# Mutations in a minibinder designed against a gamma carbonic anhydrase family protein

## Target and site

The target is a bacterial protein of the gamma carbonic anhydrase family, and the binder is a 93-residue miniprotein.

Target sequence: MIISFKDNTPIIGKHVYIAPTAVVIGNVTIEDGASVWFNAVIRGDLAPVTIGKNTNVQDNCTIHTDAGMPARLYDSVTVGHNAVIHGCTIESNCLIGINAVVLNGACVKTGSIVAAGSVVKTNQIIGPNALAAGIPAQVKRRLAANAHERFNQPVNNYRMLSREYLGDASDDADGVQTTG

Starting binder sequence: MSLEEIFEKVAEFVKEQIEAGAKAALEVMYEDGVYIVNIVVPDNVTISDDELQALALSYVRNELGIKNVEVYVLRESEERLAFGDEANELREI

This is the structural model for those sequences.
């Protein structure tokens, strides 16, 4: 469900799957190839929310903001089931684990993993290329710069699933007009 | 000192700190001027993460003479919460 709030209507890119029970409200931009799954709530009513290319926001996720504290998810991010992303930045190629919480002003830098069930505190910086776990999250392992090539399987999987839900597998056009 | 020499010496050191036969894993990398040592231990190893980290850091800095180093200690269950069954370039020791 796409909902306008005040003068802001969500801007949805090409090849974006939004599940019927997902709710996307207000000042939200979702870039090409991203997906938003069942019962997710993305609410850009206090500050903007941006969702980068090919990012998947899985079932029951909450993405919200506070005034002056936008939520920015860059490209190829996985936001695991039931995660809460609140007023923070998630850079490209990050994996946010199932049931994880990322609070206002935090930054999860490129190539990082927040383990399932962890809480990243307000203004906390994770990474780049780090595995953080716990409540509160602590860096438990430093990752190689290319580690995301191994843990980004959900990005590819959700891109394939979203195409199936959209019903464009026979066309496979990335916004290029075809005769099919 | 090569990354393989560091790996071998740290592996021997870590084995001395944990229960005989415990299956730990180790990764040694060099990134942006810093040596990085990742140590993964079974959940039932009795030394605490903080103590093992401190001992390994001291060993690398003081015995191996490598001052620009970071050491991280992780339990197998924490690894699984992040990667499931996949691991980085970790090698059993």
């Amino acid at each position: 469900m796409i909902i306008s709030f005040k003068d802001n209507t969500p801007i949805i890119g090409k090849h974006v799957y939004i599940a019927p029970t997902a709710v996307v409200i207000g000042n939200v931009t979702i870039e090409d190839g991203a997906s938003v799954w069942f019962n997710a709530v993305i609410r850009g009513d206090l500050a903007p929310v941006t969702i980068g290319k090919n990012t998947n926001v899985q079932d029951n996720c909450t993405i919200h903001t506070d005034a002056g504290m936008p939520a920015r998810l860059y490209d190829s991010v996985t936001v695991g089931h039931n995660a809460v992303i609140h007023g923070c930045t998630i850079e490209s190629n990050c994996l946010i684990g199932i049931n994880a919480v990322v609070l206002n002003g935090a930054c999860v830098k490129t190539g990082s993993i927040v383990a399932a069930g962890s809480v990243v505190k307000t203004n906390q910086i994770i990474g780049p290329n780090a595995l953080a776990a716990g409540i509160p999250a602590q860096v438990k392992r430093r990752l190689a710069a290319n580690a995301h090539e191994r843990f980004n399987q959900p990005v590819n999987n959700y891109r394939m699933l979203s195409r199936e839900y959209l019903g464009d597998a026979s066309d496979d056009a990335d916004g290029v007009q075809t005769t099919g | 000192m090569s990354l393989e020499e560091i790996f071998e010496k740290v592996a021997e050191f870590v084995k001395e700190q944990i229960e005989a036969g415990a299956k730990a894993a180790l990764e040694v990398m060099y990134e942006d001027g810093v040596y990085i040592v990742n140590i993964v231990v079974p959940d039932n190893v009795t030394i605490s993460d903080d103590e093992l980290q401190a001992l390994a850091l001291s060993y690398v800095r003081n015995e191996l003479g490598i001052k620009n180093v970071e050491v991280y200690v992780l339990r197998e269950s924490e690894e699984r919460l992040a990667f499931g069954d996949e691991a980085n370039e970790l090698r059993e020791i």

The site centres on a target strand running through Val139, Lys140, Arg141 and Arg142, with hydrophobic residues such as Ile113, Leu131 and Phe151 nearby. The starting binder meets it mainly with its three strands and third helix. Below, residues numbered above 100 are the target's, and the rest are the binder's.

All structures and outcomes are computed predictions, not measurements. Each mutant is made from and compared with the template, the best design up to that point.

## E78K and L81Y

Carrying E78K and L81Y, the binder is probably weaker than the template. In helix 3, Glu78 grazes the target's Lys140 and Leu81 rests on Ala116, but neither replacement keeps a steady contact. The Asp49–Lys140 salt bridge also goes, as do the contacts of Phe83 with Leu143 and Phe151. Repulsion between lysines or the bulk of tyrosine could be responsible, and the template is retained.

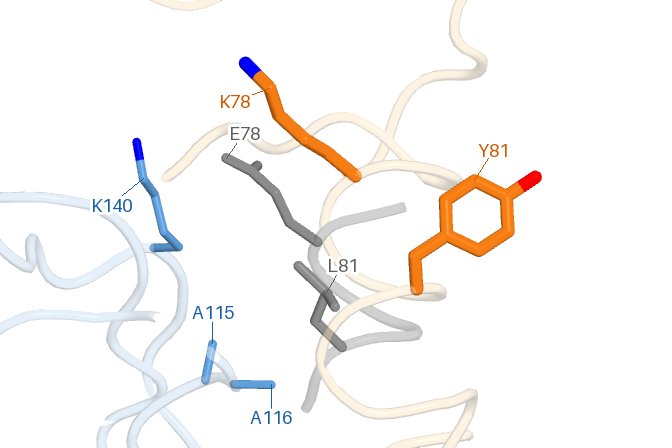
L81Y and E78K near Ala115, Ala116 and Lys140, with old side chains in gray, new ones in orange and target residues in blue. Only one of the repeated predictions is pictured each time, with dashes for its possible hydrogen bonds; only those that persist from model to model count as bonds in the text.

## K67E

If the binder takes on K67E, its engagement with the target will likely be preserved. Neither side chain at this loop position contacts the target steadily, which may explain why the charge reversal is tolerated. The mutation is not adopted.

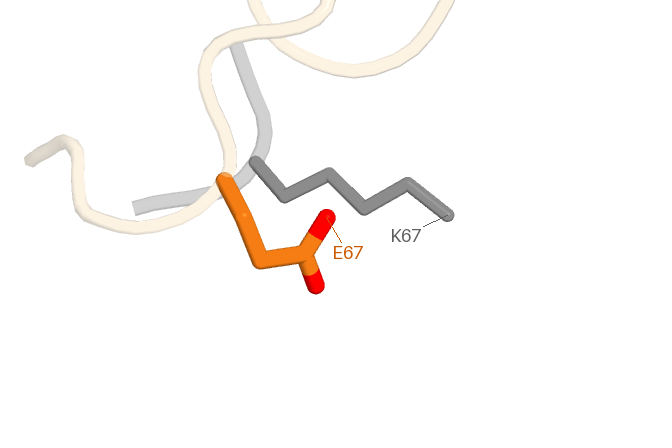
K67E, with no target residue close enough to be drawn.

## E31R

All told, the E31R mutant is predicted to bind more weakly. This strand 1 position only brushes the target's Ala144 and Ala145, before and after, while Phe83 loses Leu143. Added positive charge may be unwelcome near a basic site, but the contacts offer no clear explanation. Glu31 stays.

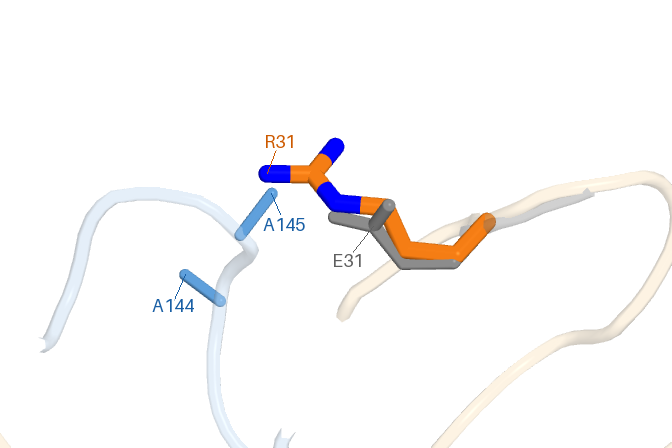
E31R beside the target's Ala144 and Ala145.

## Y72F and L90Q

With Y72F and L90Q, the binder likely ranks alongside the template. Phe72 in strand 3 lies against the target's Val139 through Arg142 just as tyrosine does, suggesting that the ring matters more than the hydroxyl. In a loop, Gln90 hydrogen-bonds to Arg141 where leucine packed against it. Phe83 loses Leu143 and Phe151, and the pair is not adopted.

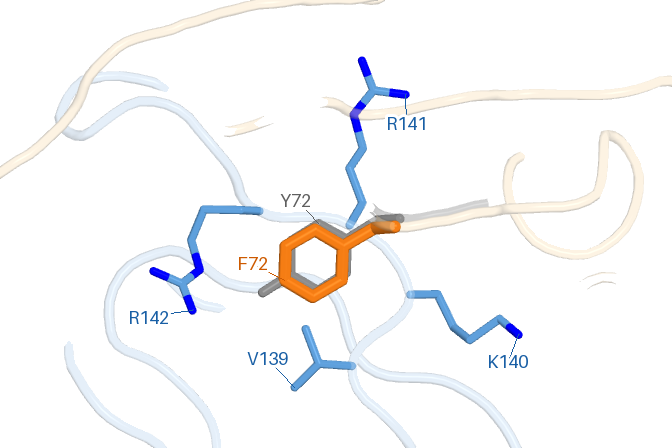
Y72F against the target's Val139, Lys140, Arg141 and Arg142.

## I36R

The binder is changed by I36R, and a large impairment of binding is predicted. Ile36 in strand 2 packs against the target's Arg142, whereas the mutant cannot be placed on the target with confidence. Exchanging a compact hydrophobic group for a long, like-charged one plausibly disrupts that fit. Ile36 stays.

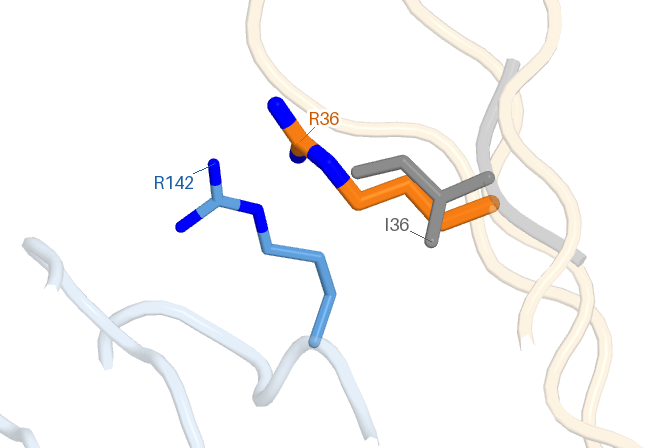
I36R beside the target's Arg142.

## E92K

Predicted affinity following E92K turns out higher. This loop residue near the binder's C-terminus has no steady target contact in either form, so the contacts do not explain the gain. Phe83 loses Leu143 here too, which suggests that this contact is dispensable. The mutant becomes the template.

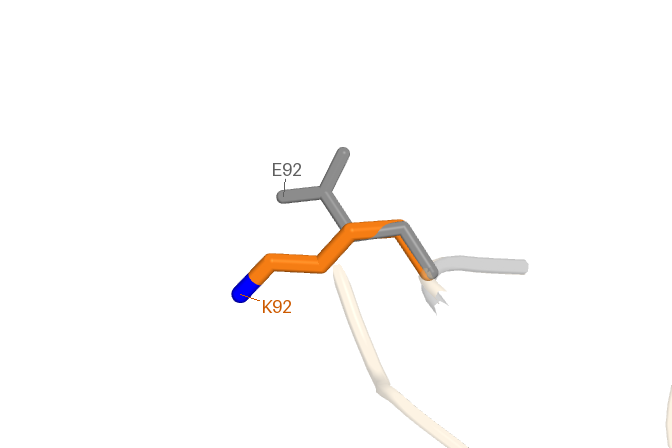
E92K, with no target residue near enough to appear.

## E70Y

Carrying E70Y, the binder is probably weaker than the template. Glu70 in strand 3 forms a salt bridge with the target's Arg142, and the uncharged tyrosine finds no lasting partner. New packing of Glu78 against Lys140 apparently fails to make up for the lost charge pair. Glu70 stays.

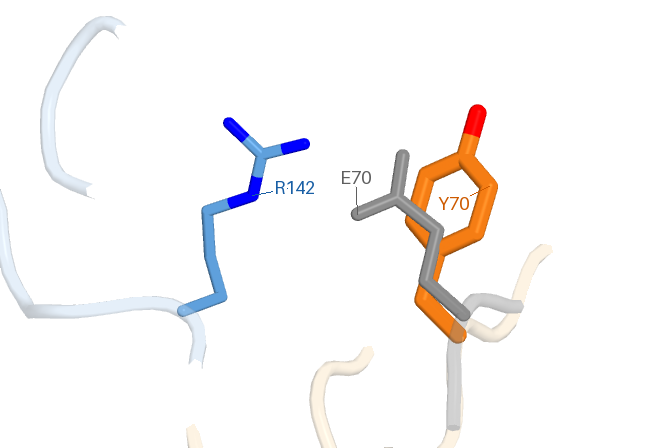
E70Y beside the target's Arg142.

## L74I and A82M

If the binder takes on L74I and A82M, its engagement will likely be severely impaired. Leu74 in strand 3 touches the target's Lys140 and Arg141, but isoleucine reaches only Lys140. In helix 3, Met82 adds Ala133 to alanine's contacts with Ala115 and Leu131.

However, Asp49 and Glu78 lose their salt bridges to Lys140, and Leu81 loses its backbone hydrogen bond to Ala116. The longer methionine may wedge the helix away, or the branched isoleucine may fit poorly. Both mutations are discarded.

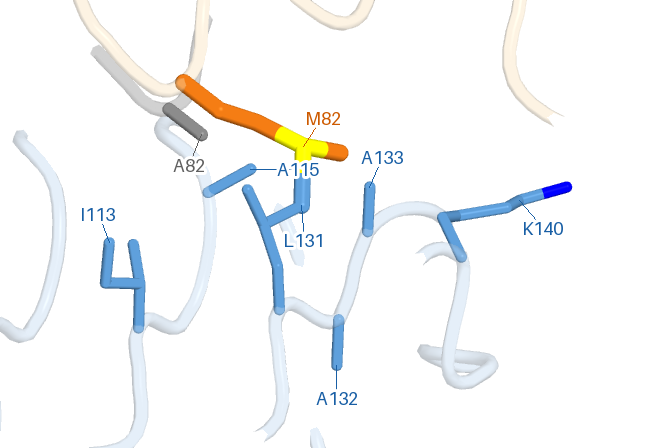
A82M among target residues including Ile113, Ala115, Leu131 and Ala133.

## E31V and L81D

All told, the mutant with E31V and L81D is expected to bind more weakly. Val31 skims the target's Arg142 instead of Ala144 and Ala145. Asp81 loses both the packing and the backbone hydrogen bond that leucine makes with Ala116, perhaps because a carboxylate suits this nonpolar spot poorly. Phe83 regains Leu143, but the Asp49–Lys140 and Ala82–Ala115 contacts disappear. The template is unchanged.

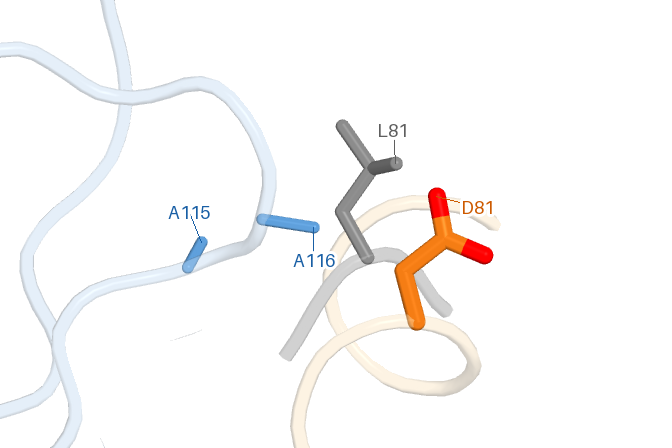
L81D near the target's Ala115 and Ala116.

## N38L and L74I

With N38L and L74I, the binder likely ranks far below the template. Asn38 in strand 2 packs against the target's Arg141 and hydrogen-bonds to the backbone of Arg142, a bond that a leucine side chain cannot make. No reliable pose emerges. L74I also featured in an earlier large drop, so either mutation could be responsible, and neither is kept.

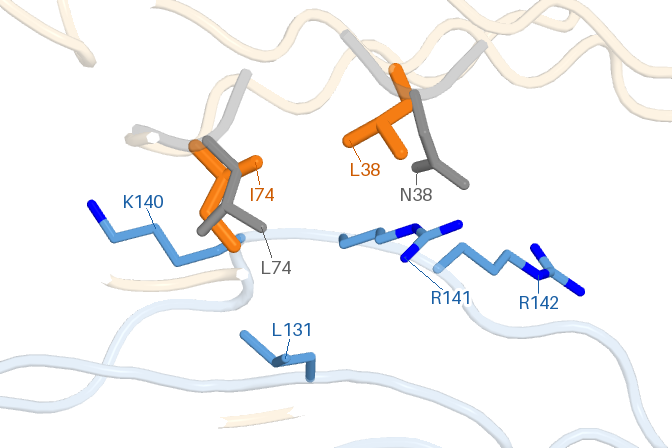
L74I and N38L near the target's Leu131, Lys140, Arg141 and Arg142.

## N38W

The binder is changed by N38W alone, and the predicted result is a large impairment. Again there is no trustworthy pose. Tryptophan is probably too bulky for the space where asparagine meets the target's Arg141 and the Arg142 backbone. Asn38 stays.

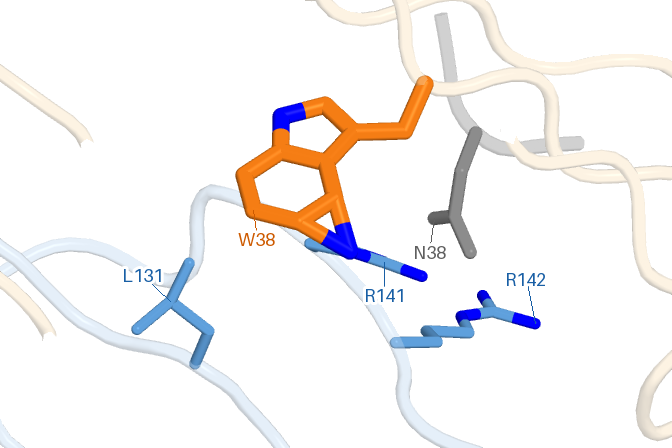
N38W near the target's Leu131, Arg141 and Arg142.

## D49T and Y72R

Predicted affinity following D49T and Y72R turns out far lower, with no dependable pose. Threonine removes the charge with which Asp49 in helix 2 pairs with the target's Lys140. Arginine replaces the ring lying along Val139 through Arg142 with a positive charge facing basic residues. Either could undo the interface, and both are discarded.

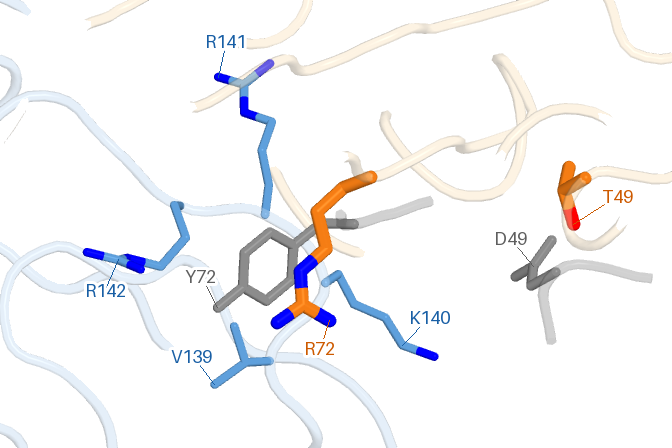
Y72R and D49T by the target's Val139, Lys140, Arg141 and Arg142.

## I36E and N38Y

Carrying I36E and N38Y, the binder is probably much weaker than the template. Locally the fit looks reasonable: Glu36 keeps the packing on the target's Arg142 and adds a salt bridge, while Tyr38 retains the contacts of asparagine.

The pose shifts, however, possibly to accommodate the larger ring. Glu27 loses its salt bridge to Arg141, and Met29 leaves Leu143 and Ala144. New contacts from Glu78, Leu81 and Ala82 apparently do not compensate, and the template is retained.

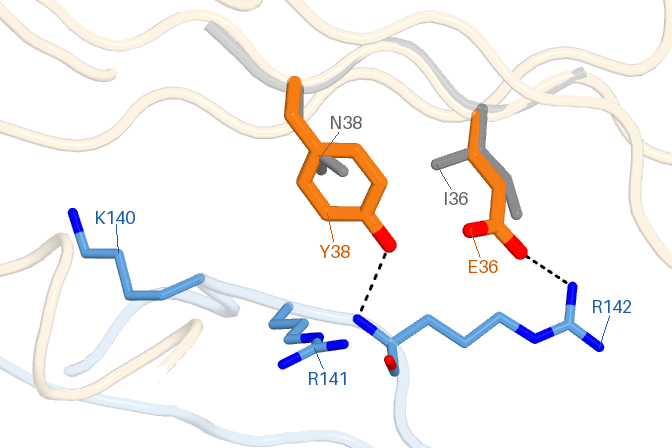
N38Y and I36E near the target's Lys140, Arg141 and Arg142, with the old binder laid onto the new pose.

## E16Q and E79M

If the binder takes on E16Q and E79M, its engagement will likely be enhanced. Position 16 in helix 1 has no steady target contact either way. In helix 3, Met79 gives up glutamate's salt bridge and only grazes the target's Arg141. The contacts do not account for the gain, and neither mutation can be credited alone. Both enter the template.

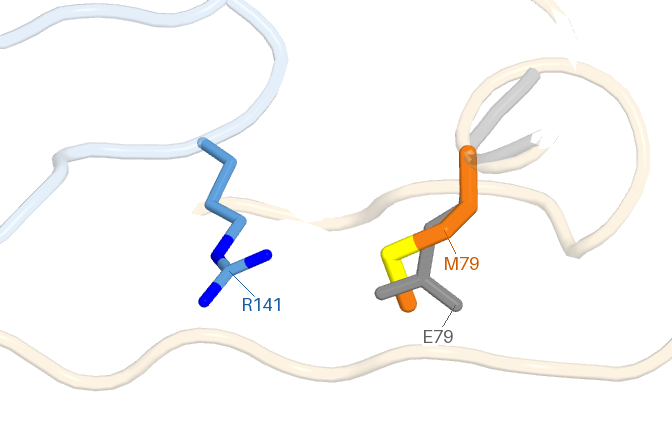
E79M beside the target's Arg141.

## E31V and L81V

All told, the mutant with E31V and L81V is predicted to bind far more weakly. Val31 makes no steady contact. Val81 packs against the target's Ala115 and Ala116 but lacks leucine's backbone hydrogen bond to Ala116, while Phe83 regains Leu143. Valine is a poorer helix former and may distort helix 3, although E31V could also contribute. Neither is kept.

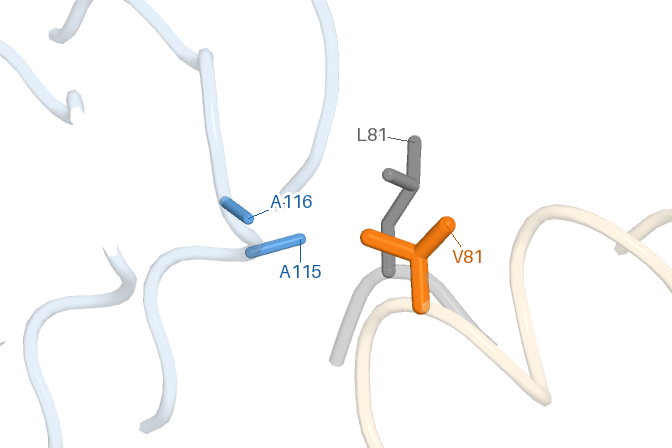
L81V near the target's Ala115 and Ala116.

## E19D

With E19D, the binder likely ranks level with the template. The mutation shortens a loop side chain, keeps its charge and involves no steady target contact, consistent with a neutral outcome. It is not adopted.

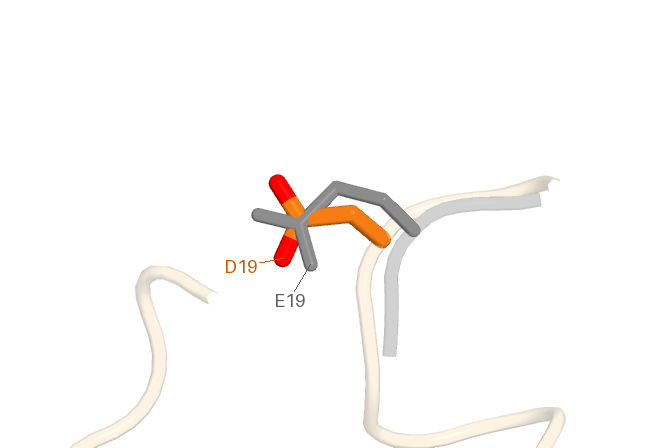
E19D, with no target residue within drawing range.

## L74G and N88S

The binder is changed by L74G and N88S, and enhanced binding is predicted. Leu74 and the loop residue Asn88 both give up packing on the target's Arg141, and Gly74 only brushes Lys140. The Met29–Leu143 and Tyr72–Lys140 contacts also lapse, but Met79 now packs against Leu131. Removing the leucine may let helix 3 settle closer, though the two mutations are not tested separately. Both are adopted.

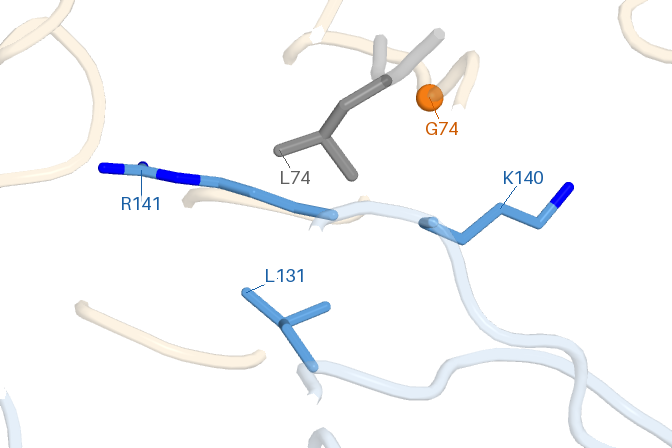
L74G near the target's Leu131, Lys140 and Arg141.

## The resulting design

The best design carries E16Q, L74G, E79M, N88S and E92K. It is predicted to bind far better than the starting binder, with a confidently modelled interface.

Final binder sequence: MSLEEIFEKVAEFVKQQIEAGAKAALEVMYEDGVYIVNIVVPDNVTISDDELQALALSYVRNELGIKNVEVYVGRESEMRLAFGDEASELRKI

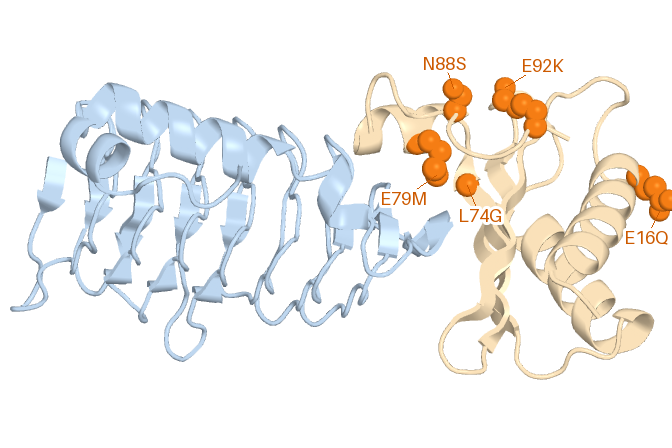
The final complex, with the target in pale blue, the binder in pale orange and side chains that differ from the start as orange spheres.

## What the target wants from a binder

The predictions favor acidic residues around the target's basic strand. In the final model, Asp49 and Glu78 pair with Lys140, Glu27 with Arg141 and Glu70 with Arg142, while Glu89 reaches Arg150. Of these, only Glu70 is tested alone. Not every salt bridge helps: the one from position 79 is lost in an improved mutant, and one gained at 36 accompanies a large drop.

Against the strand itself, the predictions favor a compact hydrophobic residue at 36, a small hydrogen-bonding asparagine at 38 and an aromatic ring at 72. Helix 3 covers the nonpolar patch, with Met79, Ala82 and Phe83 on the target's Leu131 and Leu81 on Ala116. Glycine at 74 suits this arrangement, at least alongside Ser88.

The predictions disfavor arginine at 31 or 36, tryptophan at 38 and tyrosine at 70. Arginine at 72, isoleucine at 74, methionine at 82 and replacements for Leu81 also appear best avoided, although that evidence comes only from paired mutations.